Nanobody mutants against a Treponema antibiotic biosynthesis monooxygenase

The target is antibiotic biosynthesis monooxygenase from Treponema sp., possibly a single domain of it: MYVQVKYTLKSGCRDDFYQRFRDNNIREMSSTEPGNIEFEIYMPHDRGNEICIFEKWETLEDQEKHTQTLHYAILCELKAKYAKKVEEKKYWLTDFEDAETEDFSLR

The starting nanobody, numbered sequentially along its chain: QVQLVESGGGLVQAGGSLRLSCTASGRTFGISYMAWFRQAPGKEREFLATVDWDDGSTYYMDSVKGRFTISRDKGKNTVYLQMDSLKPEDTAVYYCTALVTYPSVAEYWGQGTQVTVSS

Structure prediction before any mutation:
């Protein structure tokens, strides 16, 4: 299960949001939860008021349990403090079976 | 290391009020957030409210917004939950929790206090 969360922040607030996000260890605490596969934060280089969080969870239940954690509650407070808009999309994704990996390290 | 001790739980009639307290002791200078959760018998733990320890900013779940108020007293290392207009559905064990960010990040939980709301 994939979750994509796009934050449109108040002007000039991205660095403050990220500093608090990092200082409260939200990524690390989230990535160690049972059933978390990925929890990554991205800051687009040329859109200075945007943040995107990508999440991958083994099950819907694991993601629902994530919403009952202290670090999730802290993230919700940060959203209320700094965000103008938060857009969430959820996906069921399947890997392509014939996708290939090119490995140049074997040369 | 931080210890959290809740108090103020008990039996109350529907429509009544209670004030819960939670006092932190030990290495408390690194506290970043405190929060209240609850767990009713046979249900999953539920987040209720949190307070930013530095600036006092709050966030509430919709289910308790307008009925419950979280507050803190930094001088006493104490967080409060004022619960008004209590309903039988509010019957649960209420837990205090704290995020500490110094010297390393850790989440601490109290042992809980029982709140019982009779009809």
């Amino acid at each position: 299960m994939y979750v994509q969360v796009k934050y449109t922040l108040k002007s000039g607030c991205r660095d403050d949001f990220y500093q608090r996000f990092r200082d409260n260890n939200i990524r690390e605490m989230s990535s160690t939860e049972p059933g978390n596969i990925e929890f990554e934060i991205y800051m687009p280089h040329d859109r200075g008021n945007e943040i995107c969080i990508f999440e991958k969870w083994e099950t819907l239940e694991d993601q629902e349990k994530h919403t009952q954690t202290l670090h999730y509650a802290i993230l919700c407070e940060l959203k209320a403090k700094y965000a103008k808009k938060v857009e969430e999309k959820k996906y069921w994704l399947t890997d392509f079976e014939d996708a290939e990996t090119e490995d140049f390290s074997l040369r | 290391q931080v210890q959290l001790v809740e108090s103020g739980g008990g039996l109350v009639q529907a429509g009544g009020s209670l004030r819960l307290s939670c006092t932190a002791s030990g290495r408390t200078f690194g506290i970043s957030y405190m929060a209240w959760f609850r767990q009713a018998p046979g249900k999953e733990r539920e987040f209720l409210a949190t307070v930013d320890w530095d600036d006092g900013s709050t966030y509430y779940m919709d289910s308790v917004k307008g009925r419950f108020t979280i507050s803190r007293d930094k001088g006493k290392n104490t967080v409060y939950l004022q619960m008004d207009s209590l309903k039988p559905e509010d019957t649960a064990v209420y837990y205090c929790t704290a995020l500490v960010t110094y010297p390393s990040v850790a989440e601490y939980w109290g042992q809980g206090t029982q709140v019982t709301v009779s009809s």

All structures and binding outcomes here are computer predictions, not measurements.

1. Does D to T at position 52, in the binder's CDR2, leave binding intact? Yes, predicted binding is essentially untouched. D52 forms a salt bridge with the target's R20, whereas the neutral T52 hydrogen bonds to the target's E77. The binder's D55 also loses its bridge to R20, while framework residues E44 and R45 reach the target's Q68. Gains and losses may cancel, and the starting sequence remains the working design.

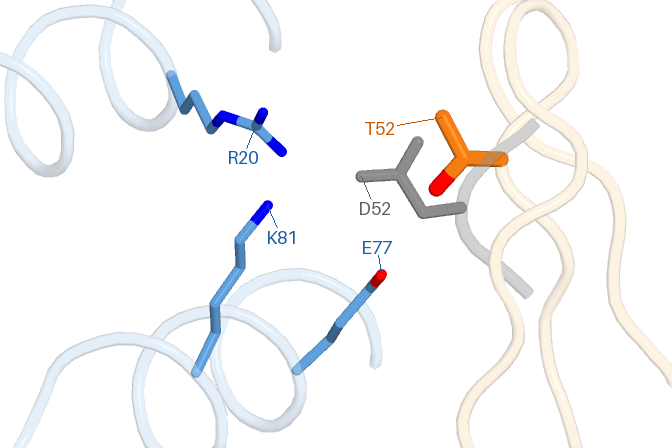
D to T at position 52 near R20, E77 and K81, with the old side chain gray, the new one orange and the target's residues blue. Only one of the repeated predictions is pictured each time, with dashes for its possible hydrogen bonds; a bond that most other predictions lack is treated as absent in the text.

2. Should a mutant with S to D at position 32 in CDR1, plus D to E at 52 and Y to D at 59 in CDR2, bind worse than the working design? Yes, it is predicted to bind worse and is dropped. Position 32 loses its hydrogen bond to the target's N24, though E52 still pairs with R20. Y59 lies along the target's helical C76, E77 and A80, while D59 reaches only E77. Trading a ring for an acid beside another acid could be costly, but no replacement is isolated.

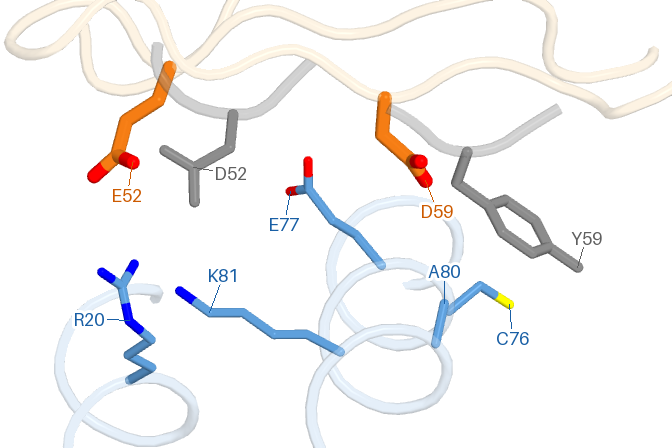
Y to D at position 59 and D to E at 52, with the target's R20, C76, E77, A80 and K81.

3. What does S to Y at position 57, in CDR2, do to the interaction? It is predicted to tighten it, and this mutant becomes the working design. The small serine only grazes the target's E77 and K81, but tyrosine rests against both. Their long side chains offer carbon surface that a ring can cover, which probably outweighs the loss of the salt bridge from the binder's D55 to the target's R20.

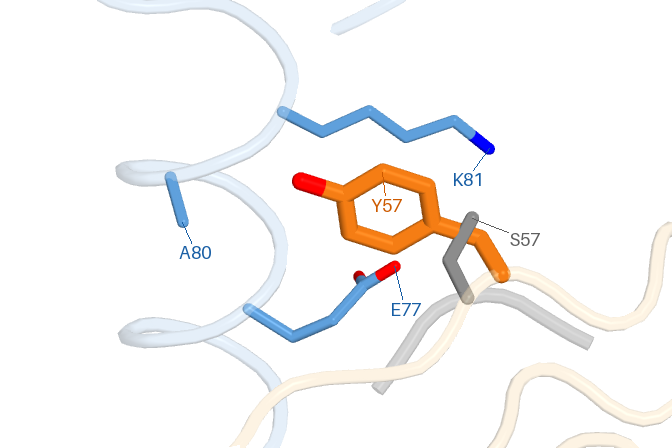
S to Y at position 57, with the target's E77, A80 and K81.

4. Y to H at position 33, in CDR1: keep or toss? Keep; predicted binding improves, and H33 joins the working design. Y33 hydrogen bonds to the target's R20 and E77 and leans on N24 and I74. Histidine retains the E77 bond and the I74 contact and now hydrogen bonds to N24, while the binder's D55 regains its bridge to R20. The smaller polar ring may fit better between N24 and E77.

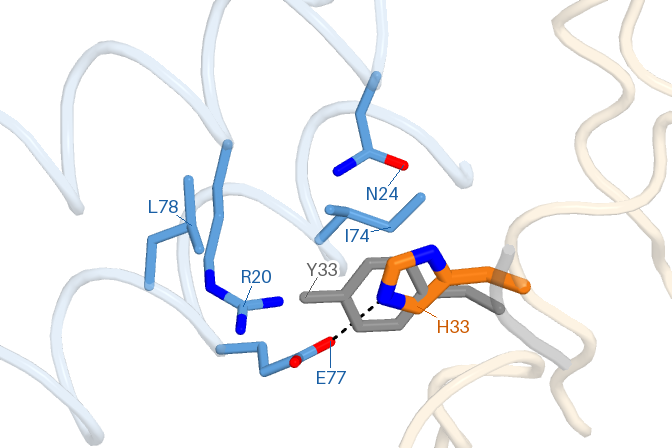
Y to H at position 33, with the target's R20, N24, I74 and E77.

5. Would T to G at position 50 and Y to W at 59 in CDR2, with V to L at 105 in CDR3, make the binder better or worse? Neither, by prediction, so the working design stands. G50 gives up threonine's contact with the target's E77. W59 trades C76 and A80 for A73 and I74, keeps E77 and hydrogen bonds to the A73 backbone. L105 meets the target's N25 and M29 as valine does. The larger ring may make up for the missing threonine side chain.

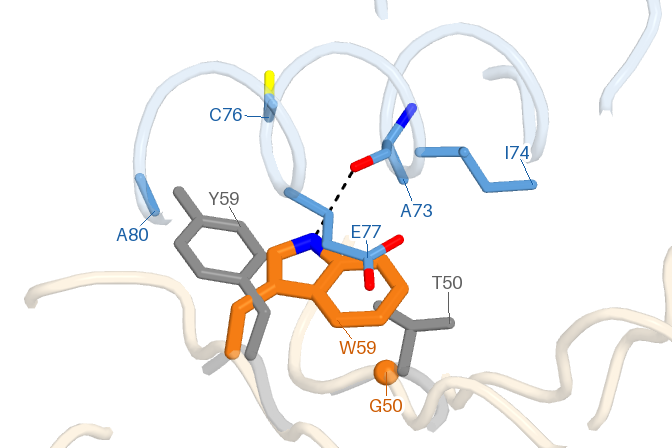
Y to W at position 59 and T to G at 50, with the target's A73, I74, C76, E77 and A80.

6. Is Y to F at position 59, together with L to I at 99 in CDR3, expected to increase affinity? No, a large decrease is expected, and the mutant is discarded. F59 still covers the target's C76, E77 and A80, and I99 touches N24, L70 and I74 just as leucine does. The contacts do not explain the drop.

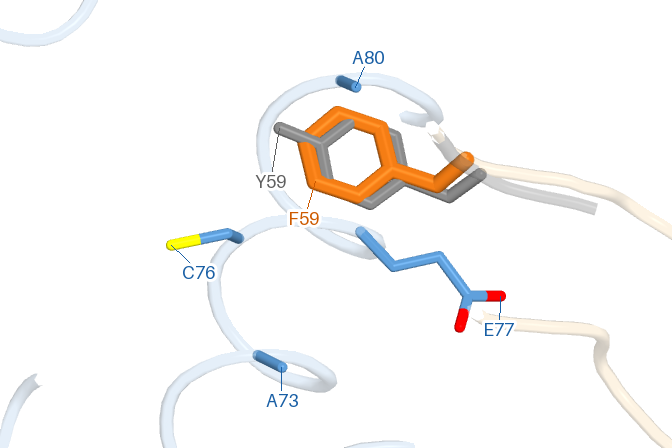
Y to F at position 59, with the target's A73, C76, E77 and A80.

7. Does S to Q at position 32 leave binding intact? Yes, the prediction hardly moves, and serine stays. Its hydrogen bond to the target's N24 gives way to a glancing contact from the longer glutamine. Elsewhere, the binder's F37 and T50 gain the target's A73, while its L99 loses L70. The serine's hydrogen bond appears dispensable.

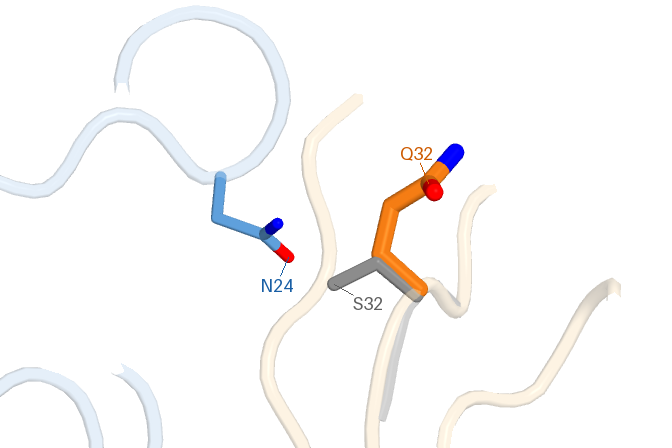
S to Q at position 32, with the target's N24.

8. Should the mutant with Y to R at position 57 bind worse than the working design? Yes, weaker binding is predicted, so tyrosine stays. Instead of a ring against the target's E77 and K81, there is now a positive charge near its R20 and K81, and the binder's D55 loses its salt bridge to K81. Lost packing and charge repulsion probably both contribute.

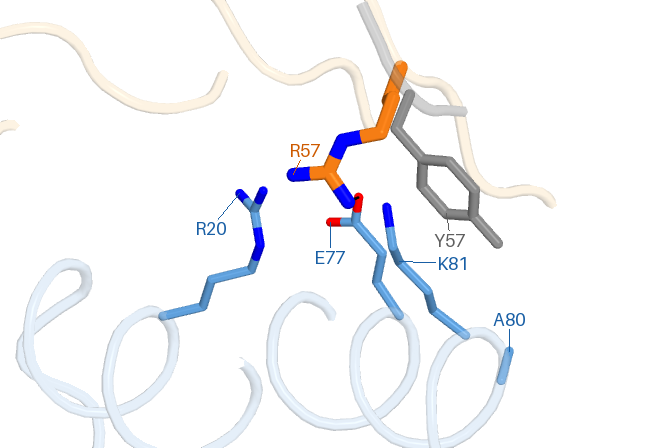
Y to R at position 57, with the target's R20, E77, A80 and K81.

9. What does Y to F at position 59 do to the interaction on its own? Nothing notable; the predicted interaction holds, and the working design is unchanged. Both rings cover the target's C76, E77 and A80, so the hydroxyl seems unnecessary. This points to I99, alone or combined with F59, as the trouble in mutant 6, perhaps because isoleucine branches close to the backbone.

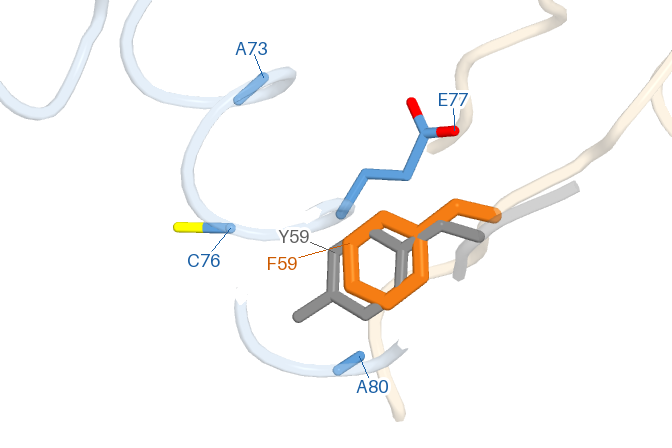
Y to F at position 59 alone, with the target's A73, C76, E77 and A80.

10. Y to G at position 59: keep or toss? Toss; predicted binding worsens. With no side chain, position 59 leaves the target's C76 and A80 and only brushes E77. Unlike the hydroxyl, the ring appears to matter, probably by burying this stretch of helix.

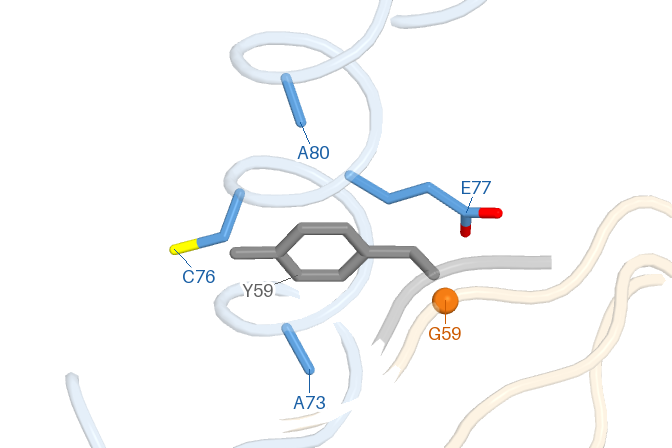
Y to G at position 59, with the target's A73, C76, E77 and A80.

11. Would Y to K at position 59 make the binder better or worse? Much worse, according to the model, and it is not kept. Lysine reaches the same target residues as tyrosine, C76, E77 and A80, so the contacts alone give no explanation. A flexible, charged chain may be a poor substitute for a flat ring here, and it forms no salt bridge with E77 in return.

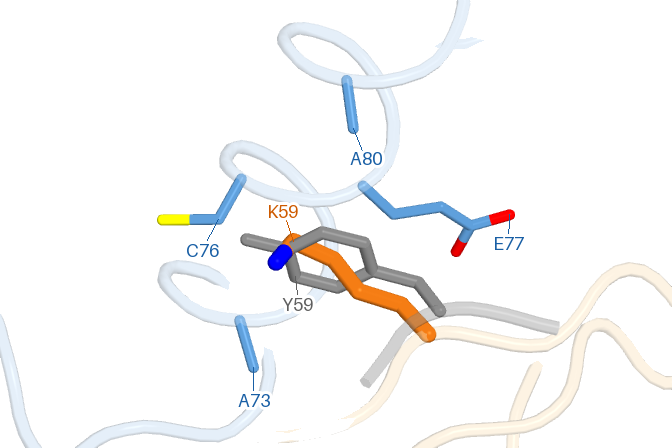
Y to K at position 59, with the target's A73, C76, E77 and A80.

12. Is L to K at position 99 expected to increase affinity? No, little change is expected, and leucine stays. Lysine preserves the contacts with the target's N24, L70 and I74 and adds hydrogen bonds to N25 and the N24 backbone. Its carbon chain may stand in for leucine, with the new bonds offsetting losses elsewhere, including the binder's D55 bridge to the target's K81.

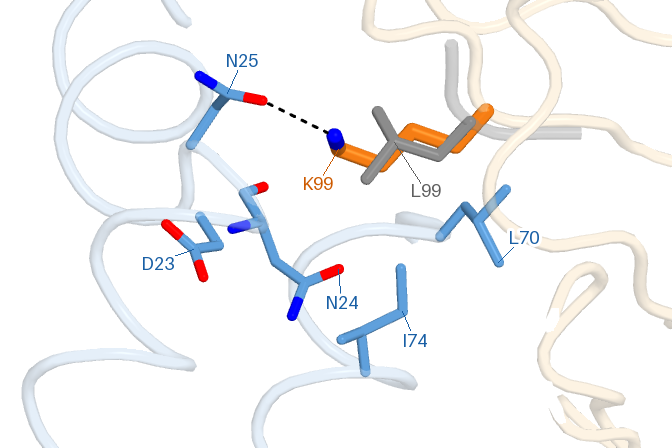
L to K at position 99, with the target's N24, N25, L70 and I74.

13. Does S to G at position 32, with D to S at 54 in CDR2 and V to A at 105, leave binding intact? Yes, and predicted binding improves, so all three enter the working design. G32 loses the hydrogen bond to the target's N24, position 54 has no lasting contact before or after, and A105 touches N25 and M29 as valine does. No new contact accounts for the gain, and it cannot be assigned to one replacement.

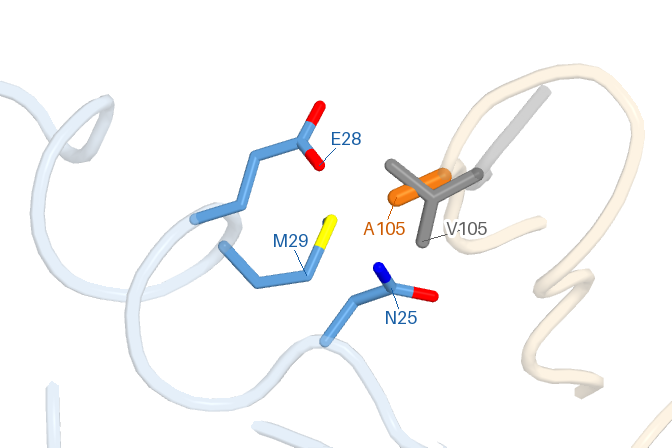
V to A at position 105, with the target's N25, E28 and M29.

14. Should a mutant with T to M at position 50 and E to L at 107, in CDR3, bind worse than the working design? No, it is predicted to bind better and takes over as the working design. T50 only skims the target's L70 and E77, whereas M50 nestles among L70, A73, I74 and E77. E107 touches the target's M29 and hydrogen bonds to L70 and H71, while L107 merely grazes L70. The binder shifts, bringing its A35 against L70 and its E44 into a salt bridge with the target's K65. Fuller hydrophobic burial is a plausible reason, though the replacements are not tested separately.

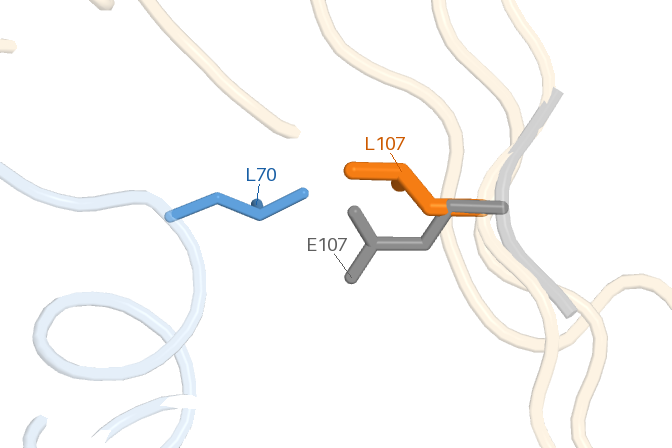
E to L at position 107 near the target's L70, with the old binder laid onto the new pose.

15. What do Y to R at position 57 and L to T at 99 do to the interaction? They are predicted to loosen it greatly, and both are dropped. In the working design, Y57 covers the target's E77, A80 and K81, and L99 now touches M29. The mutant has no reliable placement, so its contacts are unknown. R57 is already unfavorable in mutant 8, and threonine branches near the backbone like isoleucine, so both may contribute.

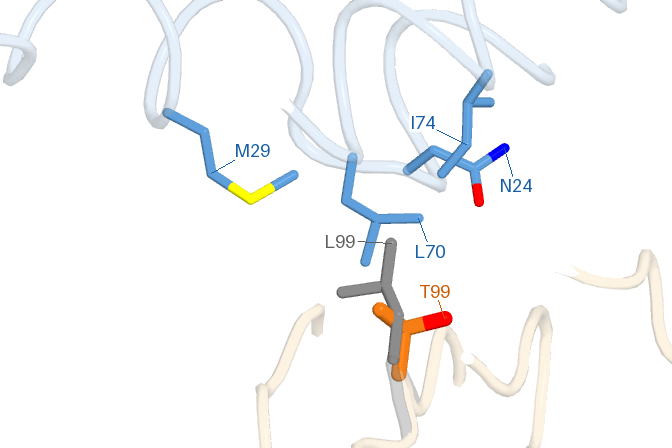
L to T at position 99, laid onto the earlier design's pose, with the target's N24, M29, L70 and I74.

16. D to H at position 52, D to Y at 55 in CDR2, and L to E at 99: keep or toss? Toss; predicted binding falls sharply, and the model cannot place the binder with confidence. The mutant removes both aspartates that now pair with the target's K81 and puts an acid where leucine meets M29. Any of these could hurt, and their shares cannot be separated.

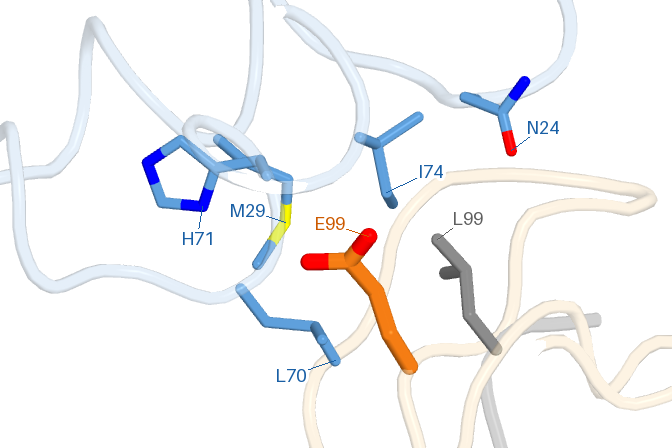
L to E at position 99, with the target's N24, M29, L70, H71 and I74.

17. Would Y to S at position 57 make the binder better or worse? Worse in the prediction, so Y57 remains. Serine loses the target's A80 and scarcely reaches E77 and K81. This reversal of mutant 3 suggests that the ring still matters after the binder has shifted.

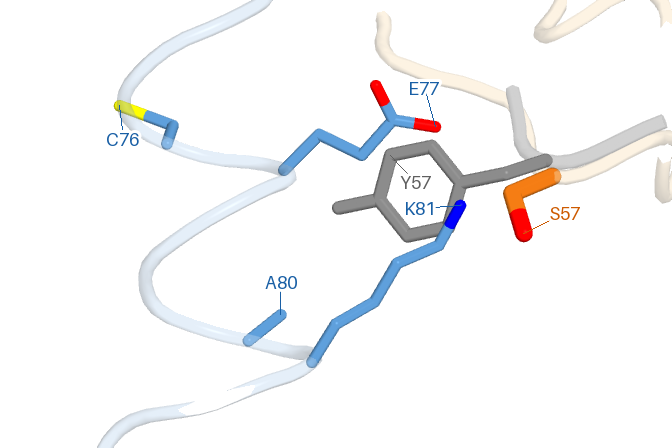
Y to S at position 57, with the target's C76, E77, A80 and K81.

18. Is T to H at position 101, in CDR3, expected to increase affinity? No, it is expected to stay about level, and threonine is retained. Both side chains lie against the target's D23 and N24, and histidine adds a hydrogen bond to N24. That bond may do little more than replace one made to water.

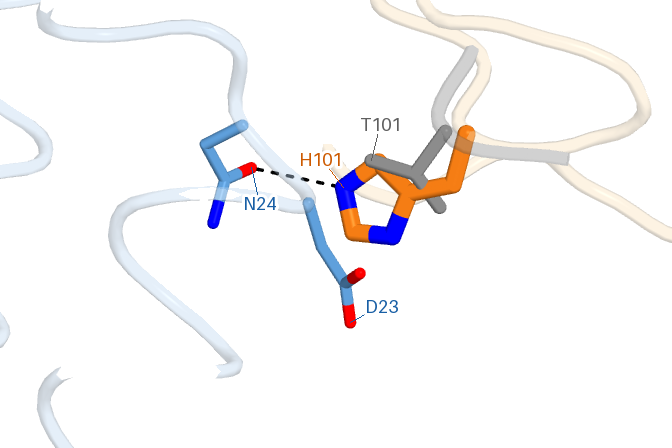
T to H at position 101, with the target's D23 and N24.

19. Does D to E at position 55, with Y to E at 57 and Y to F at 59, leave binding intact? No, predicted binding is severely impaired, and the working design stands. E55 loses the bridge to the target's K81. E57 takes it over, but replaces the ring with a negative charge beside E77, while F59 moves from A73 and C76 to C76, E77 and A80. The pose shifts, breaking the binder's H33 bond to E77 and its E44 bridge to K65. Since F59 alone is tolerated in mutant 9, the acidic replacements are the likelier cause.

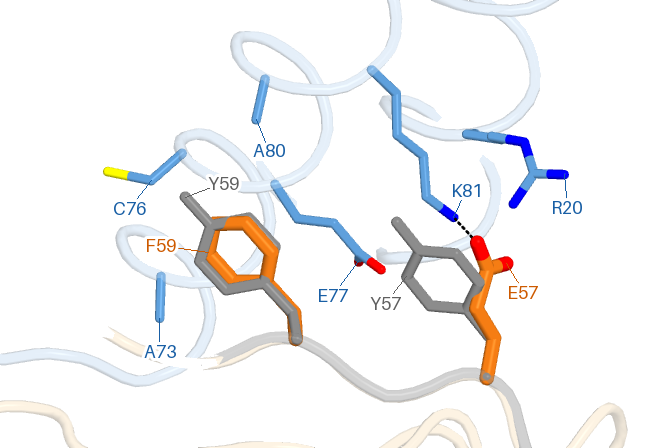
Y to E at position 57 and Y to F at 59, with the target's A73, C76, E77, A80 and K81 and the old binder laid onto the new pose.

The best design overall is mutant 14, which carries G32, H33, M50, S54, Y57, A105 and L107. Its modelled interface is confident, and it is predicted to bind far better than the start: QVQLVESGGGLVQAGGSLRLSCTASGRTFGIGHMAWFRQAPGKEREFLAMVDWSDGYTYYMDSVKGRFTISRDKGKNTVYLQMDSLKPEDTAVYYCTALVTYPSAALYWGQGTQVTVSS

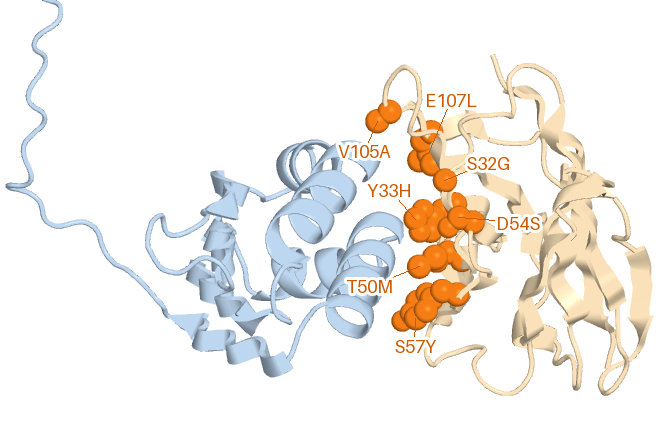
The whole final complex, with the target pale blue, the binder pale orange and side chains that differ from the start as orange spheres.

What does this target want from a binder? The predictions favor covering its helical surface from L70 to K81 with aromatic and hydrophobic side chains. The clearest preferences are tyrosine at binder position 57, over the target's E77, A80 and K81, and an aromatic ring at 59, beside C76. Histidine is favored over tyrosine at 33, linking the target's N24 and E77. The binder's A35, F37, F47 and M50 surround the target's L70, although M50 is supported only as a pair with L107.

Around this core, the final model pairs the binder's D52 and D55 with the target's K81, and its E44 with K65, though these bridges are not shown to be individually necessary. Binder positions 32, 101 and 105 appear tolerant, and an extra hydrogen bond need not improve predicted binding.

The predictions argue against serine or arginine at 57, glycine or lysine at 59, and, less directly, acids at either position. At 99 they favor keeping leucine, with lysine tolerated before the pose shifts. Isoleucine, threonine and glutamate there appear only in combined mutants, all predicted to bind far worse.